# Side-chain changes in a minibinder against a response regulator receiver domain

The target was a response regulator receiver domain-containing protein from Pseudomonadota.

Target sequence: MITQARVCIVDDDDGVRESIASFFASVGMSVATFRAAEDLLSSERLPIADFVVSDLHMPGMSGVGLLQEVRARRPDLPVVIMTAFGTAEARAQATQLGVHAFLCKPVDPENLLVLIRTALVGDTANQ

Starting binder sequence: MKKKYKYKEAREILKEKFKGEKGLEPVSNRLLFGLFVNLSAMGLKEYTEEELVETYKKTAKRLQ

The predicted pose of the binder on its target:
Amino acid sequence: MITQARVCIVDDDDGVRESIASFFASVGMSVATFRAAEDLLSSERLPIADFVVSDLHMPGMSGVGLLQEVRARRPDLPVVIMTAFGTAEARAQATQLGVHAFLCKPVDPENLLVLIRTALVGDTANQ
Amino acid sequence: MKKKYKYKEAREILKEKFKGEKGLEPVSNRLLFGLFVNLSAMGLKEYTEEELVETYKKTAKRLQ
């Protein structure tokens, strides 16, 4: 069920991070936000997360770096990367690591919800 | 004058600006998400209130 899904959001842009969190909370998700990949990786939220949305370009570890670490720790945890500045190289790396989706900003909020629903239930089985 | 608008500040400005405007109300979390993602994509860290308002209108039109 998308409601009560535990979602982690990683983005160093306060406005983007806050707006995504507010949107996801409004549809009933349990949201945790992080300014940096390292903060998520050290968090008690990672072991219980159902979904991750991350920016690509961040101070410290990149979104591709985060994806790599998540795959080592949580092989089946879906990760979406959302970026203004994607390159073909970054997309290829993320694809090789099994990213759920690689999205270029601007992103339609409803498309992001569809991607989450697809990752969590595979269809409309939750009603 | 250019500044870095916080989420709640931007929301209140836009709610007042577009009070009673069909197609631009309510100033929803969906539209605010679209707004801030669009501002980020444009590379705008600081912007004027006019830029905030114009970007919101473009966002609302695109996401209709």

All structures were computed rather than measured, as was every judgment of whether a change strengthened, weakened or preserved binding.

## 1. Gly34 to Met and Ser40 to Trp

In helix 2 of the starting binder, the initial baseline, Gly34 grazed target Pro109 and Ser40 hydrogen-bonded to target Lys105. With Met and Trp in their places, predicted affinity fell sharply.

No reliable complex emerged, and both changes were discarded. The larger side chains may have held the helix away from the target, although their effects were not separated.

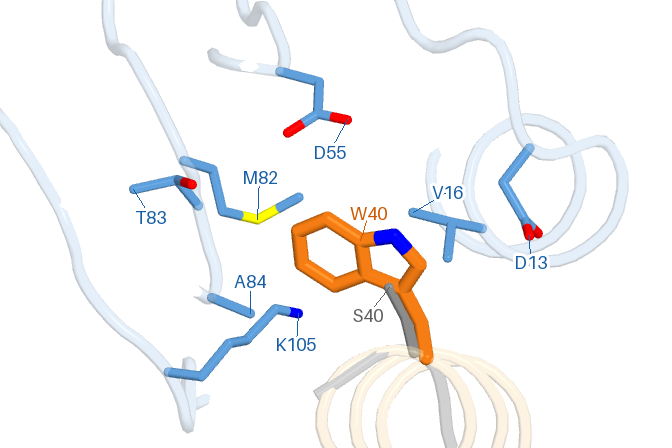
Binder Ser40 to Trp, with the old side chain in gray, the new one in orange, and target residues, including Asp13, Met82 and Lys105, in blue. These views use one predicted model apiece and draw its polar contacts as dashes; the text goes by what most predictions agree on, which may be fewer bonds.

## 2. Val37 to Ser

Binder Val37, in helix 2, lay against target Lys105 and Pro106. When it was changed to Ser, binding was predicted to be far better, and this design became the baseline.

Ser37 still touched target Pro106 and formed a hydrogen bond to the backbone of target Val107. Binder Phe33 also gained contact with target Val107, and binder Asn38 with target Pro106. The small hydroxyl side chain probably satisfied an exposed backbone group while letting the helix settle closer.

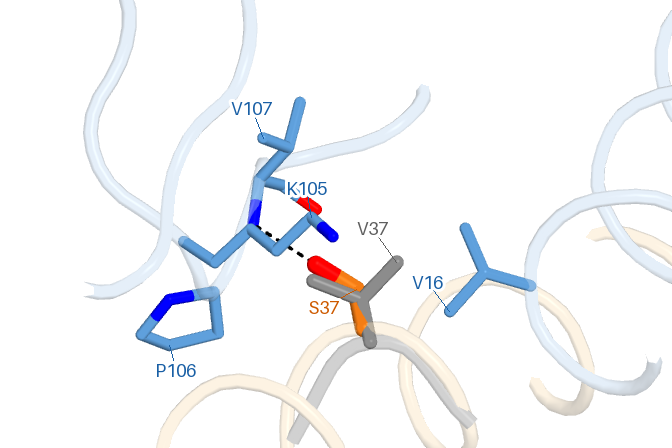
Binder Val37 to Ser, with target Val16, Lys105, Pro106 and Val107.

## 3. Lys4 to Arg and Ala41 to Ile

Binder Lys4, in a loop, formed a salt bridge with target Asp14, while Ala41 in helix 2 rested on target Lys105 and Pro106. Placed in the baseline, Arg4 and Ile41 shifted predicted binding very unfavorably.

The design had no dependable binding mode and was dropped. Because Arg preserves the positive charge, crowding by the branched Ile seemed the likelier cause, but neither change was tested alone.

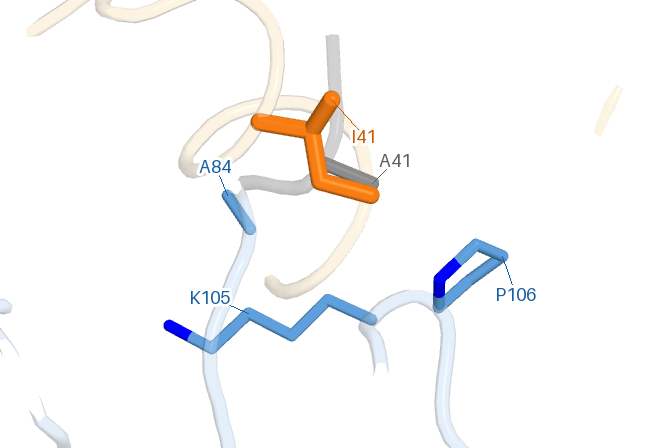
Binder Ala41 to Ile, with target Ala84, Lys105 and Pro106.

## 4. Arg62 to Phe

Arg62, in binder helix 3, leaned on target Pro106. According to the calculations, changing it to Phe appeared to compromise binding.

Phe62 made no consistent contact with the target, and Arg was retained. A long, flexible side chain could plausibly reach the proline where a rigid ring could not.

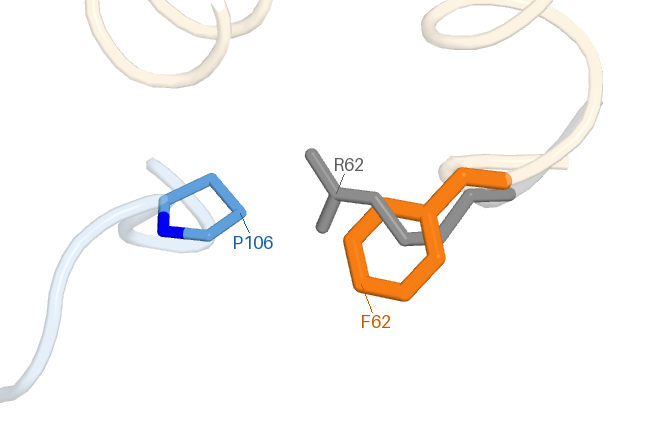
Binder Arg62 to Phe, with target Pro106.

## 5. Ser37 to Gln

Binder Ser37 touched target Pro106 and hydrogen-bonded to the target backbone at Val107. Following its change to Gln, predicted affinity decreased relative to the baseline, so Ser stayed.

Gln37 kept the backbone bond and packed against target Pro106 and Val107. However, binder Phe33 lost target Val107, and binder Ala41 lost target Lys105 and Pro106. The longer side chain apparently made its bond at the expense of its neighbors' fit.

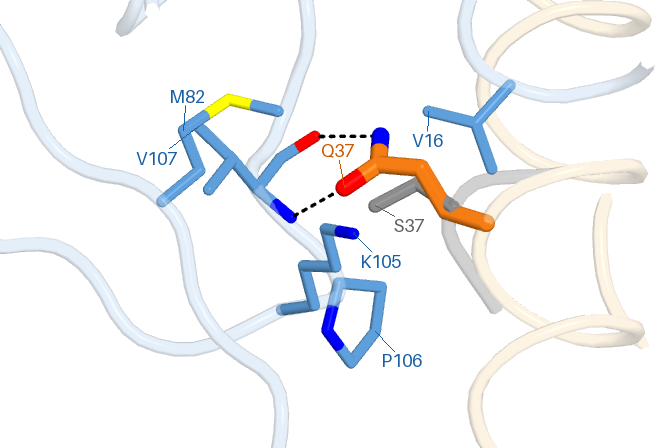
Binder Ser37 to Gln, with target Val16, Met82, Lys105, Pro106 and Val107.

## 6. Glu25 to Lys and Glu46 to Lys

Binder Glu25 and Glu46 sat in loops, without sustained target contact. Changing both to Lys amounted to a predicted improvement in binding, and the pair entered the baseline.

Neither lysine engaged the target steadily, but binder Lys45 gained a salt bridge to target Asp12. Binder Tyr7 exchanged target Ser22 for Gly15, while binder Phe36 and Ala41 lost target Val16 and Pro106, respectively. A more positive binder may have better suited the target's acidic stretch from Asp12 to Asp14, although the contribution of each change remained unknown.

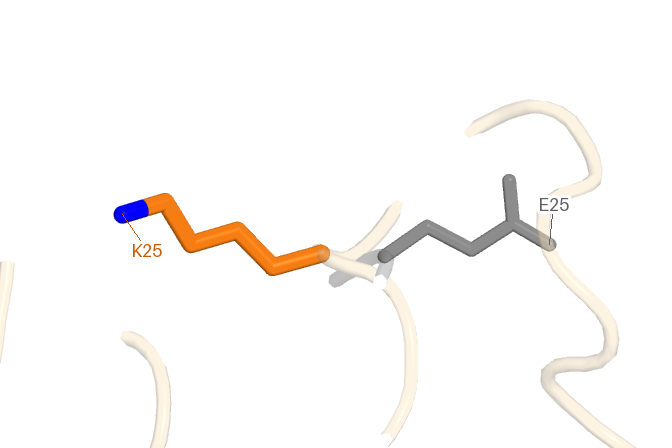
Binder Glu25 to Lys, with no target residue near enough to be drawn.

## 7. Phe33 to Glu

Phe33, in binder helix 2, nestled among target Ser19, Ile20, Phe23, Val107, Pro109 and Leu112. On its change to Glu, expected affinity dropped steeply.

The binder could no longer be placed with confidence, and Phe was kept. The change presumably removed an aromatic anchor and presented a carboxylate, which is costly to bury, to a largely hydrophobic pocket.

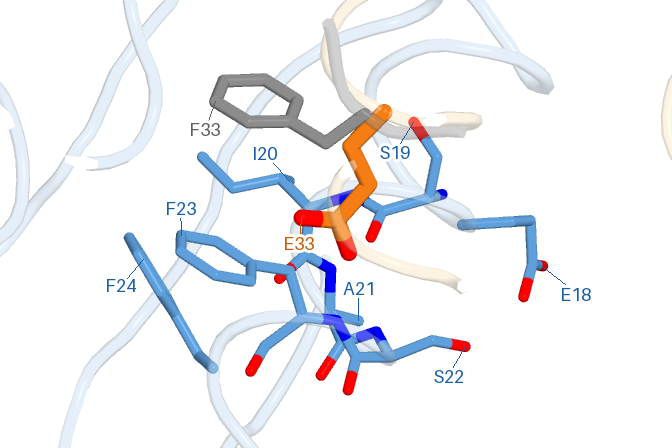
Binder Phe33 to Glu, laid onto the earlier design's pose, with target residues including Ser19, Ile20 and Phe23.

## 8. Gly34 to Ser and Phe36 to Trp

In binder helix 2, Gly34 lightly touched target Val107 and Pro109, and Phe36 covered target Gly15 and Ser19. When Ser34 and Trp36 were introduced, binding was predicted to be far poorer, and neither was adopted.

Ser34 only brushed target Pro109, and Trp36 retained the partners of Phe36. Binder Tyr7 traded target Gly15 for Ser22, and binder Ala41 regained target Pro106, but binder Phe33 and Leu63 lost target Ser19 and Pro109, respectively. Added bulk at either changed position may have disturbed the seating of the helix.

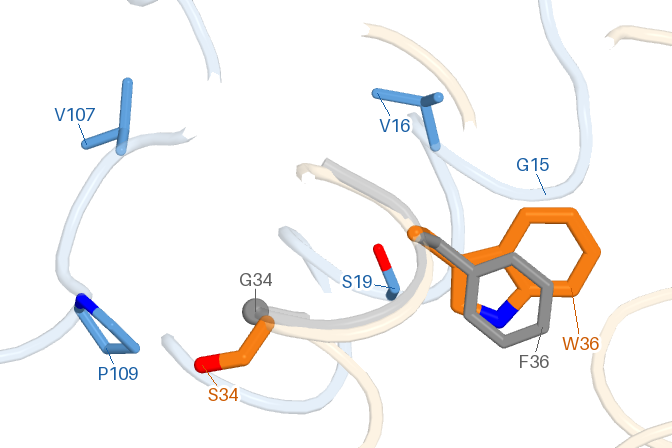
Binder Phe36 to Trp and Gly34 to Ser, with target Gly15, Val16, Ser19, Val107 and Pro109.

## 9. Asn29 to His and Ser37 to Ala

Binder Asn29, in helix 2, contacted target Ser22, Phe23 and Ser26, while binder Ser37 bonded to the backbone of target Val107. Introduced into the baseline, His29 and Ala37 shifted modelled binding unfavorably and were set aside.

His29 kept the same partners, whereas Ala37 made only glancing contacts. Among other shifts, binder Phe33 lost target Val107, although binder Lys4 recovered its salt bridge to target Asp14. Loss of the serine's hydrogen bond was a plausible cause, but a cost from His could not be excluded.

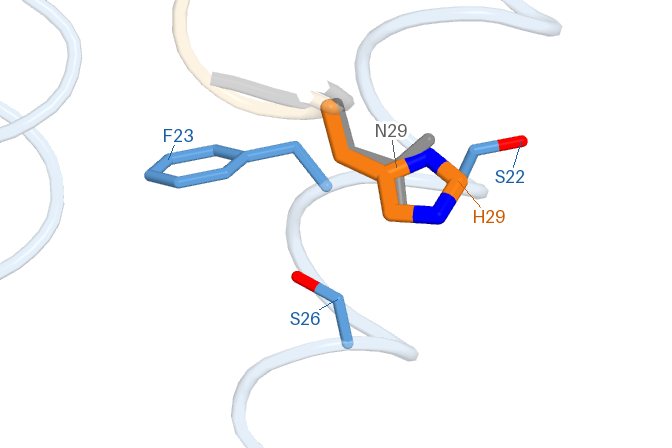
Binder Asn29 to His, with target Ser22, Phe23 and Ser26.

## 10. Leu31 to Phe and Gly34 to Ala

In binder helix 2, Leu31 had no persistent target contact, and Gly34 scarcely reached target Val107 and Pro109. In the calculations, Phe31 and Ala34 together appeared to boost binding, and both joined the baseline.

Ala34 packed against target Pro109, which binder Leu63 no longer contacted, and Phe31 found no steady partner on the target. The added methyl group may have filled a small gap and stabilized the helix, since Ala favors helices more than Gly does. An indirect contribution from Phe31 was also possible.

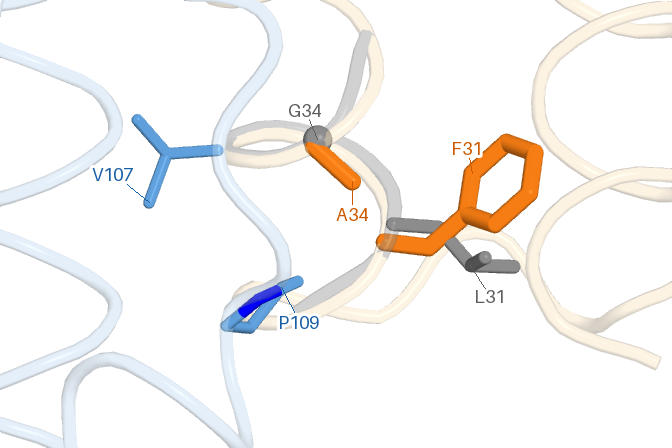
Binder Gly34 to Ala and Leu31 to Phe, with target Val107 and Pro109.

## 11. Asn29 to Ser

Binder Asn29 now rested on target Ser22 and Ser26. After its change to Ser, predicted affinity was roughly maintained, and the baseline kept Asn.

Ser29 contacted target Ser22 and Phe23 and hydrogen-bonded to target Ser26. The new bond brought no evident gain, perhaps because it merely replaced bonds to water.

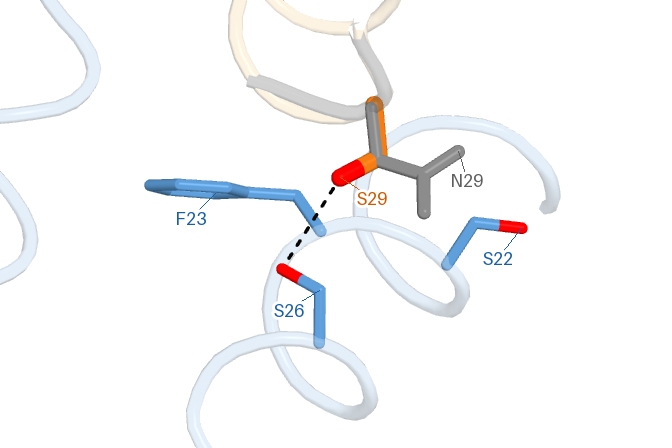
Binder Asn29 to Ser, with target Ser22, Phe23 and Ser26.

## 12. Ser37 to Val

Binder Ser37 still held its hydrogen bond to the backbone of target Val107. Restoring the original Val represented a large setback for predicted binding, and Ser remained.

Val37 touched target Lys105, Pro106 and Val107, but its side chain could not form the bond. Binder Phe33 lost target Val107 and binder Asn38 lost target Pro106, reversing the gains of design 2. This supported the inference that the site favored a small polar group over hydrophobic packing.

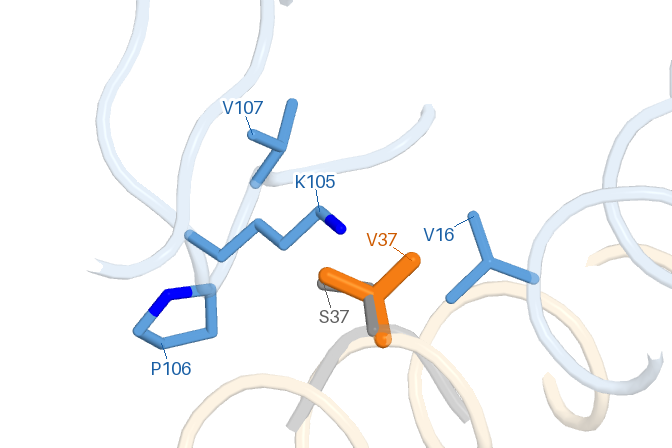
Binder Ser37 to Val, with target Val16, Lys105, Pro106 and Val107.

## 13. Asn29 to Thr and Leu32 to Ser

Binder Asn29 lay against target Ser22 and Ser26, and Leu32, a turn further along helix 2, skimmed target Ser19. With Thr29 and Ser32 substituted, computed affinity decreased, and the pair was rejected.

Thr29 added contact with target Phe23 and a hydrogen bond to target Ser26, while binder Tyr7 reached target Asp14. Ser32 remained marginal to the interface. Since a similar hydroxyl had been neutral at position 29, losing Leu32 was the more probable cause, though it was not isolated.

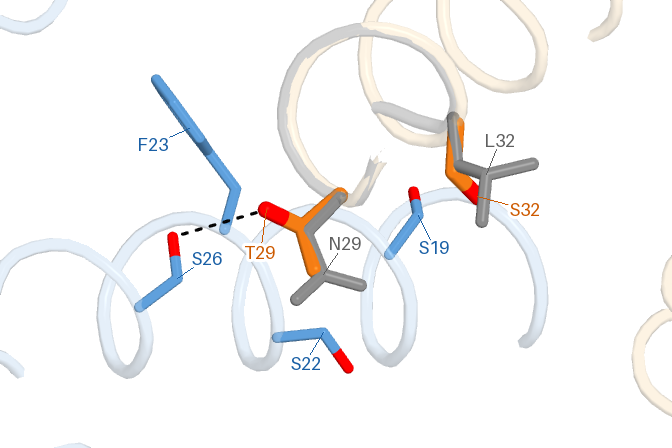
Binder Asn29 to Thr and Leu32 to Ser, with target Ser19, Ser22, Phe23 and Ser26.

## 14. Phe33 to Arg

Binder Phe33 occupied the pocket lined by target Ile20, Phe23, Leu112 and their neighbors. When it was changed to Arg, binding was predicted to be much poorer.

No credible complex was obtained, and Phe again stayed. Together with the Glu result, this suggested that the pocket disfavored charge of either sign.

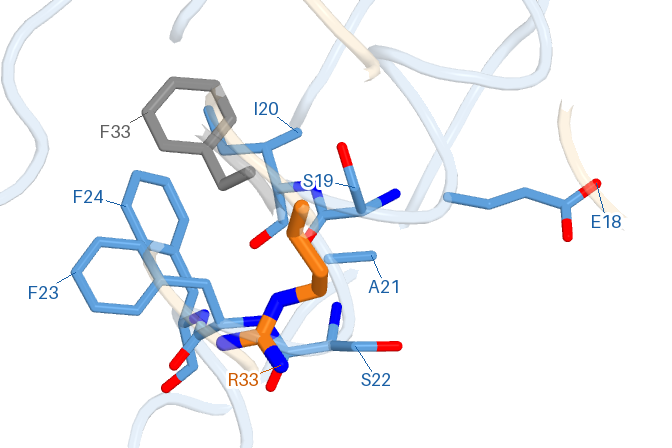
Binder Phe33 to Arg, laid onto the earlier design's pose, with target residues including Ser19, Ile20 and Phe23.

## 15. Tyr7 to Leu

Tyr7, in binder helix 1, spanned target Gly15, Glu18 and Ser19. Placed in the baseline, Leu7 strongly weakened predicted binding and was not retained.

Leu7 reached target Glu18 and Ser19 but not Gly15. Although helix 2 gained some contacts, binder Asn29 lost target Ser26, and binder Lys45 lost both target Asp13 and the salt bridge to target Asp12. The broad aromatic ring may have helped set the orientation of the whole binder.

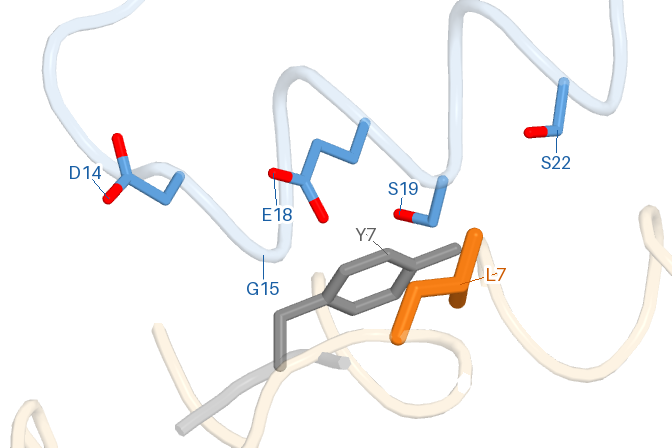
Binder Tyr7 to Leu, with target Asp14, Gly15, Glu18, Ser19 and Ser22.

## 16. Leu32 to Lys

Binder Leu32 made only faint contact with target Ser19. By the prediction, changing it to Lys appeared to compromise binding severely, so Leu was kept.

Lys32 was similarly peripheral, and binder Tyr7 exchanged target Ser19 for Asp14. These contacts did not readily explain so large an effect. Leu32 may have supported the binder's own hydrophobic packing, which would also fit the decline in the design containing Ser32.

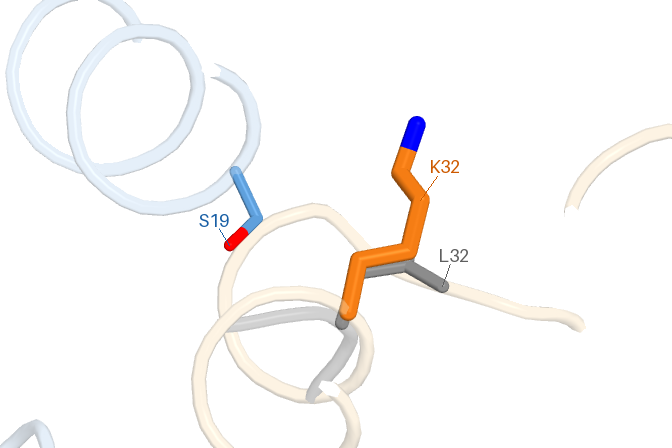
Binder Leu32 to Lys, with target Ser19.

## 17. Ala34 to Tyr

Binder Ala34 sat against target Pro109. Following its change to Tyr, modelled affinity fell far below that of the baseline, which retained Ala.

Tyr34 extended across target Pro106, Val107, Asp108 and Pro109, and binder Ser37 gained target Pro106, so lost contacts did not account for the result. The ring may have strained a closely fitting site, consistent with the poor prediction for the design containing Met34.

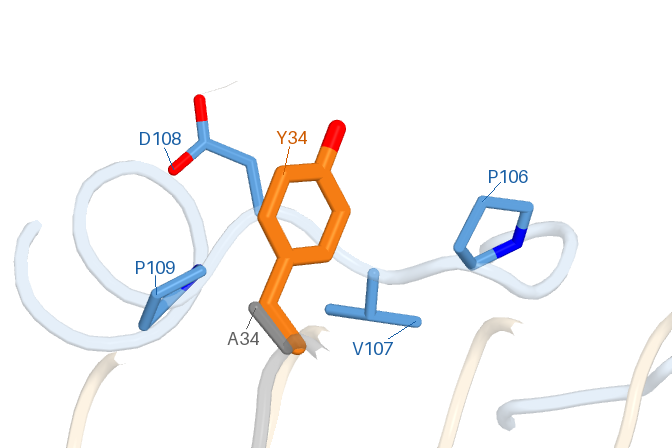
Binder Ala34 to Tyr, with target Pro106, Val107, Asp108 and Pro109.

## 18. Arg11 to Leu and Tyr47 to Thr

Binder Arg11, in helix 1, lacked stable target contact, and Tyr47, in a binder loop, just reached target Asp13 and Gly15. Taken together, Leu11 and Thr47 were a major setback for predicted binding and were discarded.

No well-defined complex resulted, which the sparse original contacts did not explain. Either original residue might have helped maintain the binder's fold.

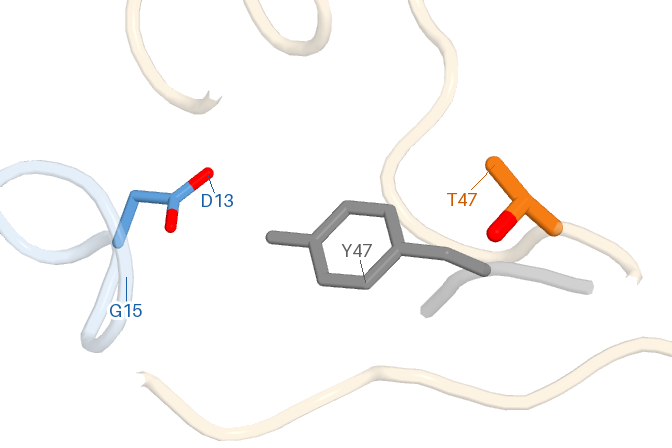
Binder Tyr47 to Thr, with target Asp13 and Gly15.

## Final design and target preferences

Design 10 was the best overall, with a confidently modelled interface and far better predicted binding than the start. It carried Glu25 to Lys, Leu31 to Phe, Gly34 to Ala, Val37 to Ser and Glu46 to Lys.

Final binder sequence: MKKKYKYKEAREILKEKFKGEKGLKPVSNRFLFALFSNLSAMGLKKYTEEELVETYKKTAKRLQ

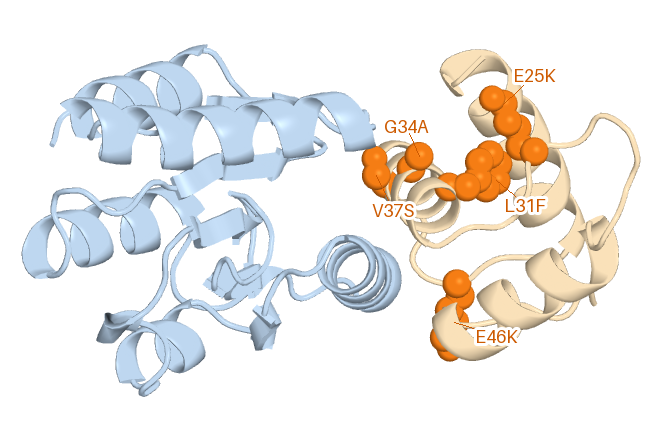
The whole final complex, with the target in pale blue, the binder in pale orange and side chains that differ from the start as orange spheres.

The predictions favored a closely seated helix 2, with aromatic Phe33 in the target's hydrophobic pocket and small, polar Ser37 bonded to the backbone of target Val107. Compact Ala34 suited target Pro109, although its gain came jointly with Phe31. On the flanking binder helices, Tyr7 was preferred to Leu over target Gly15, Glu18 and Ser19, and Arg62 was preferred to Phe beside target Pro106.

Around this center, the favored design paired binder Arg30 with target Glu110 and binder Lys45 with target Asp12, and carried Lys at loop positions 25 and 46. Binder Phe36 covered target Gly15 and Ser19, while the binder's small Ser40 and Ala41 met target Lys105. Binder position 29 accepted either Asn or Ser.

The predictions argued against charge at binder position 33, a longer or nonpolar side chain at 37, and a bulky one at 34. Paired changes suggested, less directly, avoiding added bulk at 36, 40 and 41. They also favored keeping hydrophobic Leu32, even though it hardly touched the target.